# Changing an antibody Fv against acetyl xylan esterase

The target is an Actinomycetes acetyl xylan esterase, or possibly one domain of it. The site spans helices and loops, mixing hydrophobic side chains with charged ones, mostly acidic.

Target sequence: MAEVVAWIAGRHPEAPGIGPEDDLIESRLIDSLGFLEFIVLIERLSGRPVDVENLDLDDFRSLSRIERAFFSGPDPRPSDRSSAG

Starting Fv: VH: EVQLVQSGAEVKKPGASVKVSCKASGYTSTSDFIHWVRQAPGQGLEWIGGISRNVSKAIYRRKFQGRVTMTADTSTSTVYMELSSLRSEDTAVYYCARFEDPSGDYWGQGTLVTVSS VL: DVQVTQSPSSLSASVGDRVTITCRSSQSINKKNGLTDLSWYLHKPGKAPQLLIYEDTKRFSGVPDRFSGSGSGTDFTLTISSLQPEDFATYYCMQINWTSLTFGQGTKVEIK

Predicted complex (target, then binder):
């Protein structure tokens, strides 16, 4: 995620800090031409292919959504074996 | 001051491959994405795809998927587009370009590729 | 794949005429997300294409105000309000749609 923030900041050096729920698309921090470049960056950083035929733009709308869609690991579940049951 | 200089014209037979180079100079650091566009005789412009030089990863238009490969050599600031299994309808002028929103102001001079038997 | 169709393919006009070129996309350009835009280019033989209009309606810096873009959804229009001798060229729309760029077939504007 830090590298994603750095990529956006590098293209918009005068932009203020980016909050986790800030709309990257409506703010034009990711514009139409930049999105093509962003997709290949996300594929490299996440190691996950981006399915362009079934792409959901809302997955790219904020840093929180990008992290959830492409950078979350396996579903962590509380251990039921722990005494906290 | 940004210049994109492409390799020279090529004449190829059907079934062959062609590899066109695009060397960038006078570069800014704003974007590293190079697009490839072609224009067949009497036809309009057609986007082929593009490559991020820093990531060395490309996106191709579906029509060209499987026949086109784009690569980058950062040591020489050069990108390449290779088109395989050439057909006569691949005869075109091939352009590399940088589109900087709001402008796509940097285009190479074009490379004529002629495919004839 | 998104298809973009320009109309007409060519036209002849006199200096001073109002010229209208249309561009129709096979898919609606969804502005809700801000990722789909339509641009207009002018292309003369032996020269690189020149950007005229970006983001549907915005005139690029240095482009004369006789050029204007309008439209939304699937239907877009480039208007030249008073054609000048330097305006004969081929005009292209280009749709930027999420993961691809698509040019229209082009419209050749010839001076009578």
């Amino acid at each position: 995620m830090a590298e994603v923030v750095a990529w956006i900041a590098g293209r918009h050096p005068e932009a203020p800090g980016i909050g986790p729920e800030d709309d990257l698309i409506e703010s034009r921090l990711i514009d139409s031409l930049g999105f093509l470049e962003f997709i290949v960056l996300i594929e490299r950083l996440s190691g996950r292919p981006v399915d362009v035929e079934n792409l959901d733009l809302d997955d790219f709308r904020s840093l929180s959504r990008i992290e959830r869609a492409f950078f979350s690991g396996p579903d962590p579940r509380p251990s039921d074996r722990s005494s906290a049951g | 001051e940004v210049q994109l200089v492409q390799s020279g014209a090529e004449v190829k037979k059907p079934g062959a491959s062609v590899k066109v180079s695009c060397k960038a100079s006078g570069y800014t650091s704003t974007s590293d994405f190079i697009h490839w566009v072609r224009q067949a005789p009497g036809q309009g412009l057609e986007w082929i795809g593009g490559i991020s030089r820093n990531v060395s990863k490309a996106i191709y238009r579906r029509k060209f998927q499987g026949r086109v490969t784009m690569t980058a050599d950062t040591s020489t600031s050069t990108v390449y587009m290779e088109l395989s299994s050439l057909r006569s309808e691949d005869t075109a002028v091939y352009y590399c370009a940088r589109f900087e929103d709001p402008s796509g102001d940097y285009w190479g001079q074009g490379t004529l590729v002629t495919v004839s038997s | 794949d998104v298809q973009v169709t320009q109309s007409p393919s060519s036209l002849s006009a006199s200096v001073g005429d109002r010229v209208t070129i249309t561009c129709r996309s096979s898919q609606s350009i969804n502005k809700k997300n801000g990722l789909t835009d339509l641009s207009w280019y002018l292309h003369k033989p032996g020269k690189a294409p020149q950007l005229l209009i970006y983001e549907d309606t915005k005139r690029f810096s240095g482009v004369p105000d006789r050029f204007s873009g309008s439209g939304s959804g699937t239907d877009f229009t480039l208007t030249i309000s008073s054609l000048q001798p330097e305006d004969f060229a081929t005009y292209y729309c280009m749709q930027i749609n999420w993961t691809s760029l698509t040019f229209g077939q082009g419209t050749k504007v010839e001076i009578k």

H: and L: mark the binder's heavy and light chains, each numbered sequentially, and unprefixed residues belong to the target. All structures and outcomes here come from computation, not experiment. Each candidate is built from and compared with the parent, the best design so far.

## H:F33A/H:D101S

H:F33 rests against L36 and E37, while H:D101 has no stable contact. What do these changes do to binding?

They impair predicted binding, and no reliable pose emerges. Losing the aromatic ring is a plausible cause, though it is not tested alone.

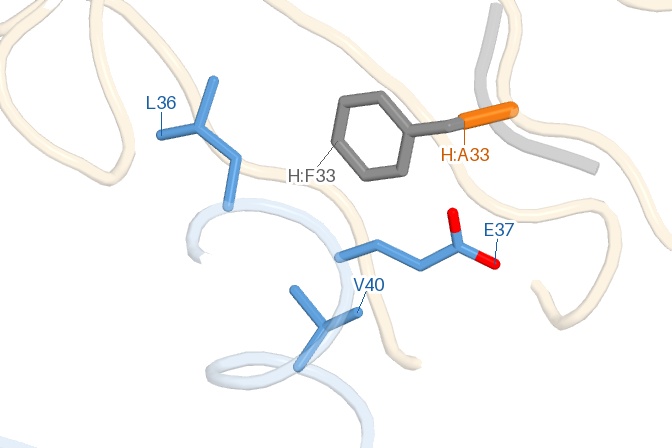
H:F33A is overlaid on the parent's pose, old side chain gray and new orange, with target L36, E37 and V40 in blue. Only one of the repeated predictions is pictured each time, with dashes for its possible hydrogen bonds; the description keeps to bonds found in a majority of the models.

## H:S31H/H:K57N/H:I59F

H:S31 hydrogen-bonds to E37, H:K57 touches V40 and salt-bridges E43, and H:I59 meets L36 and V40. What happens to affinity?

Predicted affinity holds steady, so the parent stays. H:H31 grazes R11, H:N57 meets V40 and R44, and H:F59 covers L36 and V52. New packing may offset the lost polar bonds.

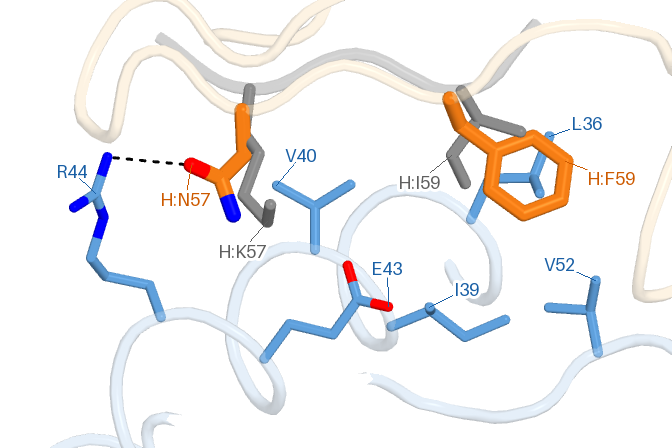
H:I59F and H:K57N appear with L36, V40, E43, R44 and V52.

## H:S52R/L:L35F/L:L101N

H:S52 grazes V40, L:L35 contacts I25, F35 and L57, and L:L101 contacts L33 and L36. Would these changes disrupt binding?

Yes, predicted binding is severely disrupted, leaving no trustworthy pose. Crowding or a polar group beside the target's leucines could be responsible.

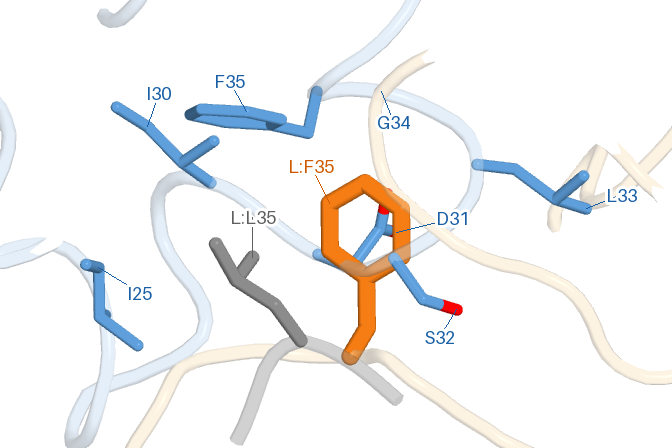
L:L35F is overlaid on the parent's pose near I25, I30 and F35.

## H:K57Y/L:I96V

H:K57 pairs with E43, and L:I96 lies against S32 and L33. Is this candidate better, worse or equivalent?

It is a worse predicted binder. H:Y57 keeps V40 but loses the salt bridge, while L:V96 retains both neighbors. Lost charge pairing or looser packing may contribute.

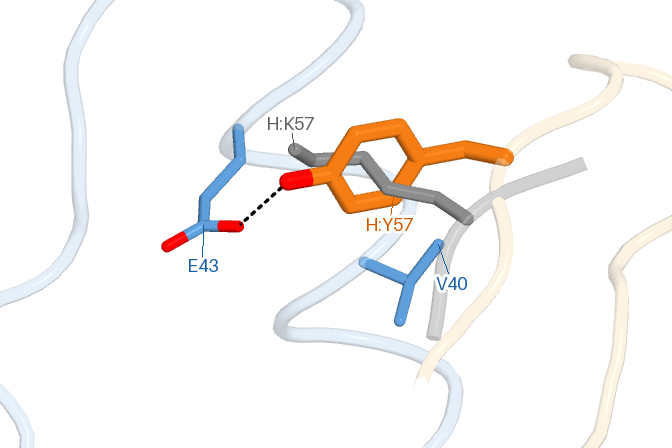
H:K57Y appears with V40 and E43.

## H:K57R/L:N33T/L:S100T

H:K57 contacts V40 and E43, L:N33 hydrogen-bonds to R61, and L:S100 brushes L36. Would these changes help or hurt?

Neither, really, in the prediction, so the parent stays. H:R57 keeps the salt bridge and adds a hydrogen bond to the V50 backbone, but L:T33 loses the R61 bond. These effects may cancel.

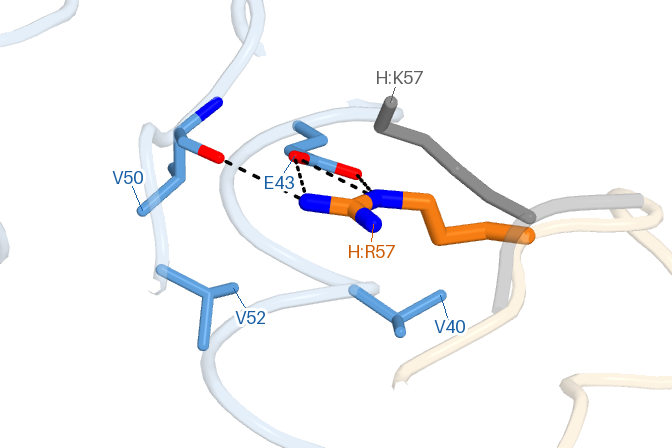
H:K57R appears with V40, E43 and V50, the parent overlaid on the new pose.

## H:F33H/L:K32Y/L:I96S

H:F33 covers L36 and E37, L:K32 grazes E26, and L:I96 meets S32 and L33. How does binding respond?

Modelled binding is impaired, and the pose is uncertain. Making two hydrophobic contact residues more polar probably suits this leucine-rich surface poorly.

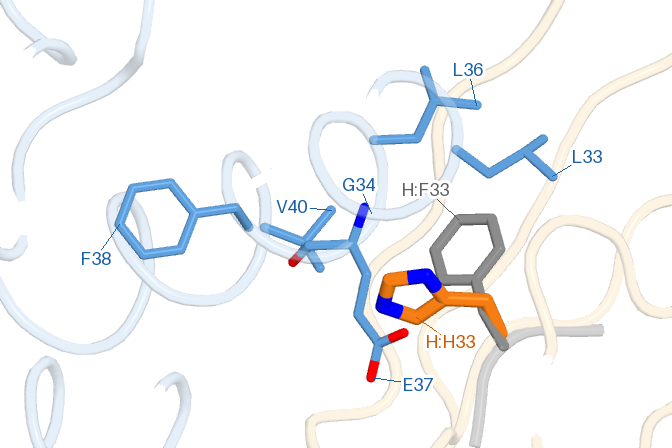
H:F33H is overlaid on the parent's pose near L36, E37 and V40.

## H:S31G/H:A58L/H:I59N

H:S31 bonds to E37, H:A58 brushes V40, and H:I59 sits against L36 and V40. Where does affinity go?

Computed affinity falls, with no dependable pose. Asparagine may be a poor match for those nonpolar neighbors, though any of the changes could contribute.

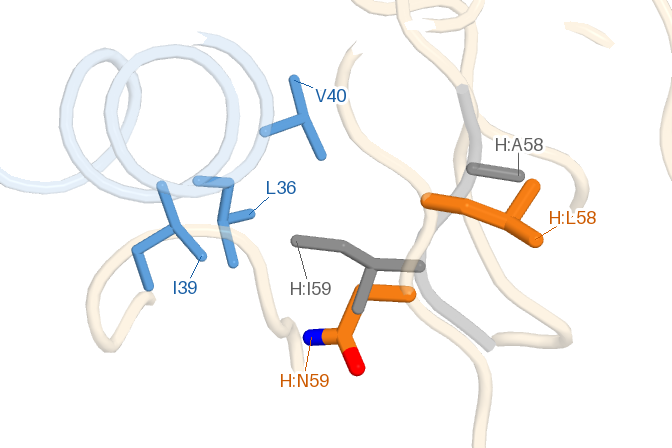
H:I59N and H:A58L are overlaid on the parent's pose near L36, I39 and V40.

## H:N54E/H:K57R/L:K31P

H:K57 contacts V40 and E43, whereas H:N54 and L:K31 have no steady partners. Would replacing them disrupt binding?

No, it enhances predicted binding, and this candidate becomes the parent. H:R57 again engages both E43 and the V50 backbone, L:I96 gains a backbone hydrogen bond to S32, and H:D32 no longer sits close to the like-charged E37. Arginine's branched tip can serve several partners, but its earlier appearance brought no net gain, so it cannot take sole credit.

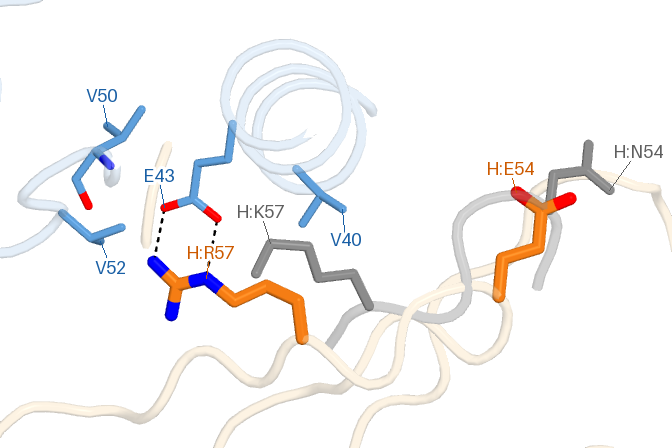
H:K57R and H:N54E appear with V40, E43 and V50.

## H:S52M/H:R57F/L:N97H

H:S52 now rests on V40, H:R57 engages V40, E43 and V50, and L:N97 grazes S32. Is the result better, worse or equivalent?

It is predicted to bind worse. H:M52 reaches E37 and V40, but H:F57 keeps only V40. Losing arginine's polar bonds likely outweighs the added packing.

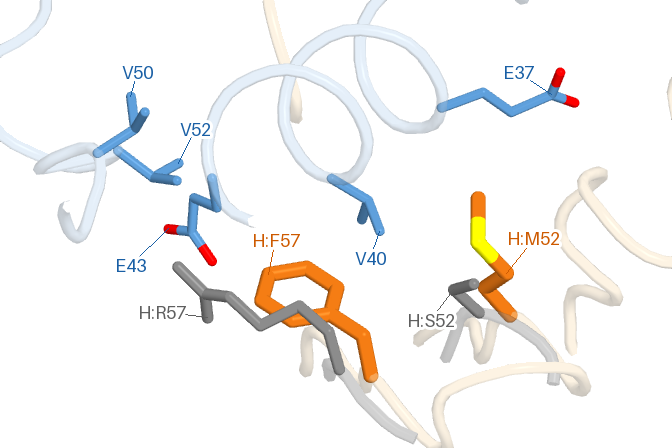
H:R57F and H:S52M appear with E37, V40, E43 and V50.

## H:R57K/L:D37W/L:I96F

H:R57 bonds to E43 and V50, while L:D37 and L:I96 both engage S32 and L33. Would these changes help or hurt?

They hurt predicted binding badly, and no reliable pose is found. Two large rings may overfill the space around S32.

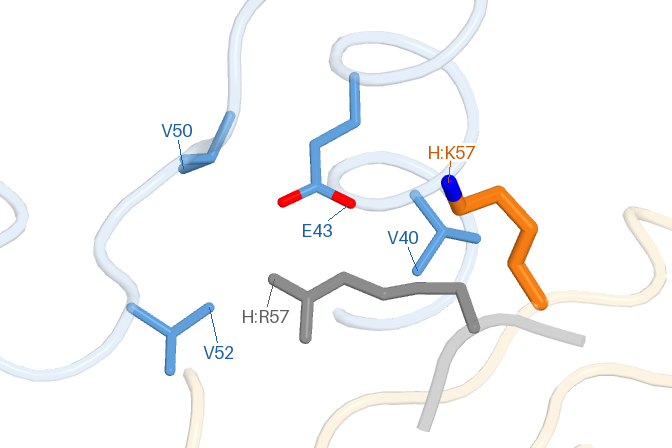
H:R57K appears with V40, E43 and V50.

## H:D101Y/L:L35I/L:T36S

H:D101 grazes L33, L:L35 contacts I25 and R28, and the L:T36 backbone bonds to R28. What do these changes do to binding?

They enhance modelled binding, and all three carry forward. H:Y101 settles against L33, L:I35 keeps R28, and L:S36 has no stable contact. Elsewhere, hydrogen bonds link H:D32 to E37 and L:D37 to S32. Covering a leucine with a ring instead of a charge plausibly helps, though no change is isolated.

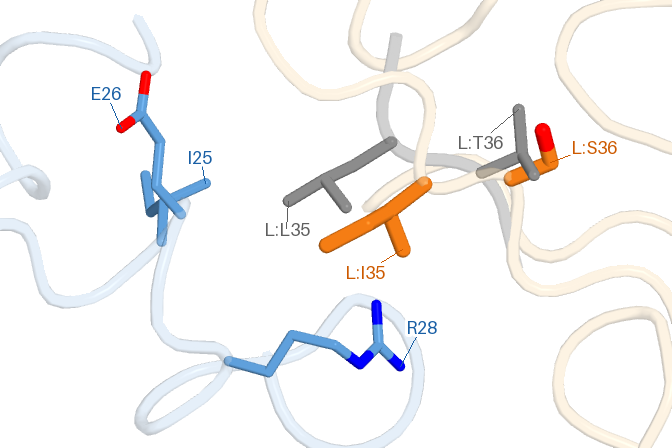
L:L35I and L:T36S appear with I25, E26 and R28.

## H:R57K/L:I29V/L:N97D

H:R57 salt-bridges E43 and bonds to the V50 and A84 backbones, while L:I29 and L:N97 brush S32. What happens to affinity?

Predicted affinity falls sharply. H:K57 keeps the salt bridge without the backbone bonds, and L:V29, L:D97 and L:D37 all lack steady contact with S32. Since lysine and arginine fared alike in one earlier comparison, the light-chain changes may share the blame.

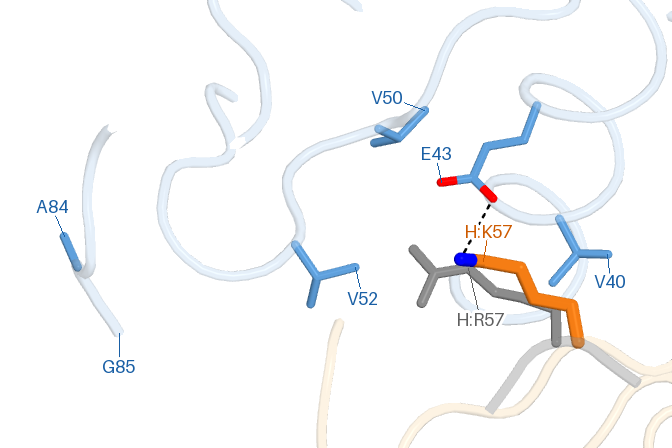
H:R57K appears with V40, E43, V50 and A84.

## H:R57Y/L:D37S/L:I96N

H:R57 pairs with E43, L:D37 with R28 and the S32 backbone, and L:I96 contacts S32 and L33. Would replacing them disrupt binding?

Yes, computed binding suffers greatly, and the pose shifts. H:Y57 and L:S37 make only glancing contacts, while L:N96 holds S32 but not L33. Losing both salt bridges along with hydrophobic packing probably explains the drop.

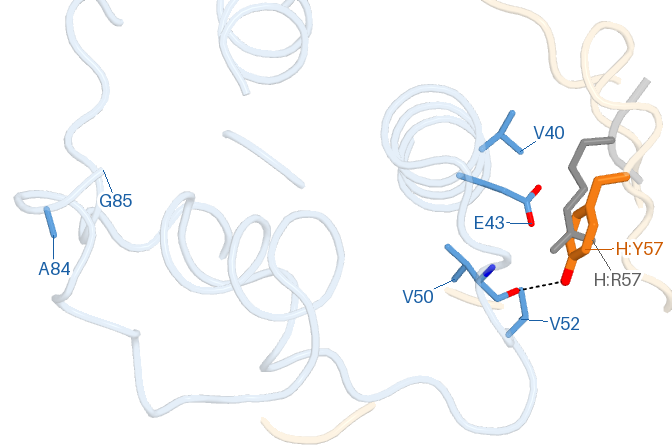
H:R57Y appears with V40, E43, V50 and V52.

## H:S31K/L:D37K

H:S31 hydrogen-bonds to E37, and L:D37 engages R28 and S32. Do the lysines make a better, worse or equivalent binder?

The prediction is a worse binder. H:K31 only skims E37, and L:K37 salt-bridges D31 instead of R28. That new pair apparently cannot repay the lost bonds to S32 and E37.

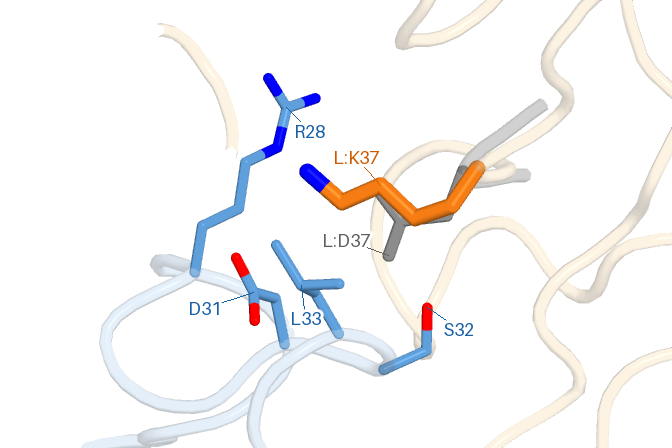
L:D37K appears with R28, D31 and S32.

## L:N33I/L:I35L/L:W98Q

L:N33 grazes I25 and E26, L:I35 touches R28, and L:W98 spreads across I25, D31, S32, F35 and L57. Would these changes help or hurt?

They are expected to hurt. L:I33 and L:Q98 make only faint contacts, although L:L35 takes over much of tryptophan's patch. Leucine may not fully replace the broad indole ring.

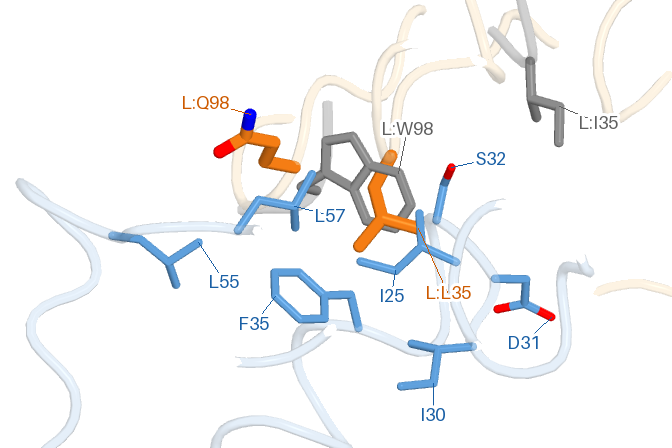
L:W98Q and L:I35L appear with I25, D31, F35 and L57.

## H:D32E/H:S52D/H:E54D

The H:D32 backbone bonds to E37, H:S52 touches V40, and H:E54 has no steady partner. How does binding respond?

Predicted binding is essentially unchanged, so the parent stays. H:E32 merely brushes E37, H:D52 keeps V40, and H:D54 remains unengaged. The lost hydrogen bond seems dispensable.

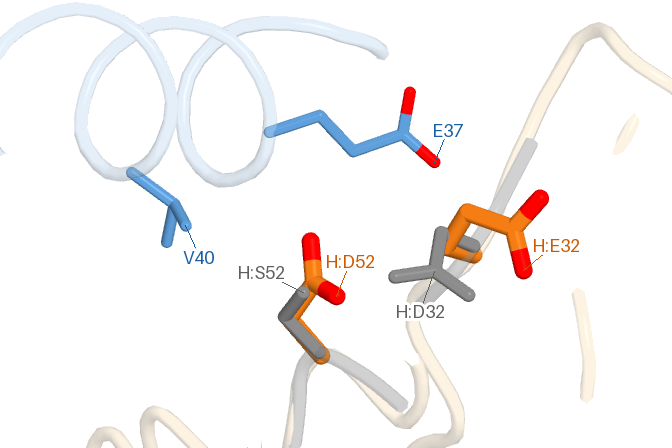
H:S52D and H:D32E appear with E37 and V40.

## H:S52Y/L:L101F

H:S52 touches V40, and L:L101 has no stable contact in this parent. What happens to affinity?

Predicted affinity rises, and both changes are kept. H:Y52 lies across E37 and V40, while L:F101 grazes L33 and L36. Added aromatic surface may outweigh the hydrogen bonds to E37 that H:S31 and H:D32 lose, though neither ring is tested alone.

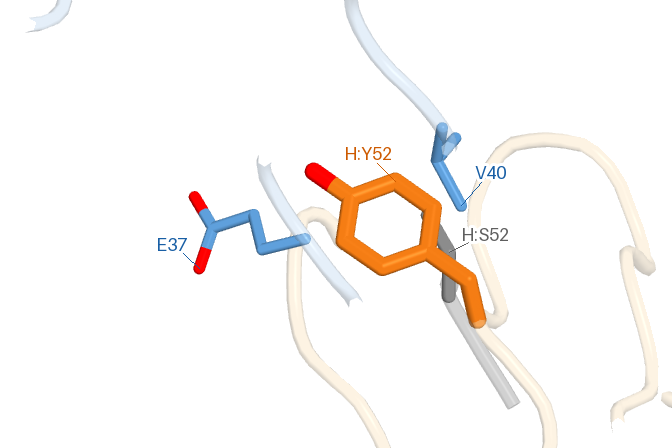
H:S52Y appears with E37 and V40.

## The best design and what the target favors

The best design carries H:S52Y/H:N54E/H:K57R/H:D101Y and L:K31P/L:L35I/L:T36S/L:L101F. It is predicted to bind far better than the starting Fv, with moderate confidence in its modelled interface.

Final Fv: VH: EVQLVQSGAEVKKPGASVKVSCKASGYTSTSDFIHWVRQAPGQGLEWIGGIYREVSRAIYRRKFQGRVTMTADTSTSTVYMELSSLRSEDTAVYYCARFEYPSGDYWGQGTLVTVSS VL: DVQVTQSPSSLSASVGDRVTITCRSSQSINPKNGISDLSWYLHKPGKAPQLLIYEDTKRFSGVPDRFSGSGSGTDFTLTISSLQPEDFATYYCMQINWTSFTFGQGTKVEIK

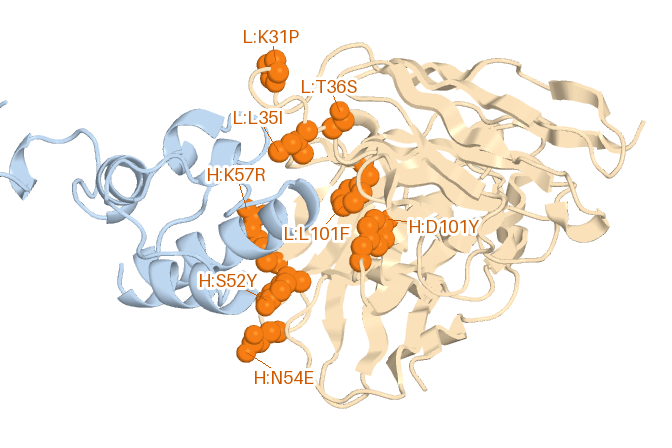
The whole complex shows the target in pale blue and the binder in pale orange, with changed side chains as orange spheres.

The predictions favor aromatic cover over the helical surface, with H:Y101 on L33, H:F33 on L36, E37 and V40, and H:Y52 on E37 and V40. They also favor a broad ring at L:W98 against I25, F35 and L57, and hydrophobic side chains at H:I59 and L:I96. The preferred polar partners are H:R57 for E43 and the V50 backbone, and the small, acidic L:D37 beside S32.

They argue against aromatics at H:57, bulk or positive charge at L:37, and small or polar replacements for H:F33, L:I96 and L:W98. Because every candidate combines changes, these preferences remain inferences.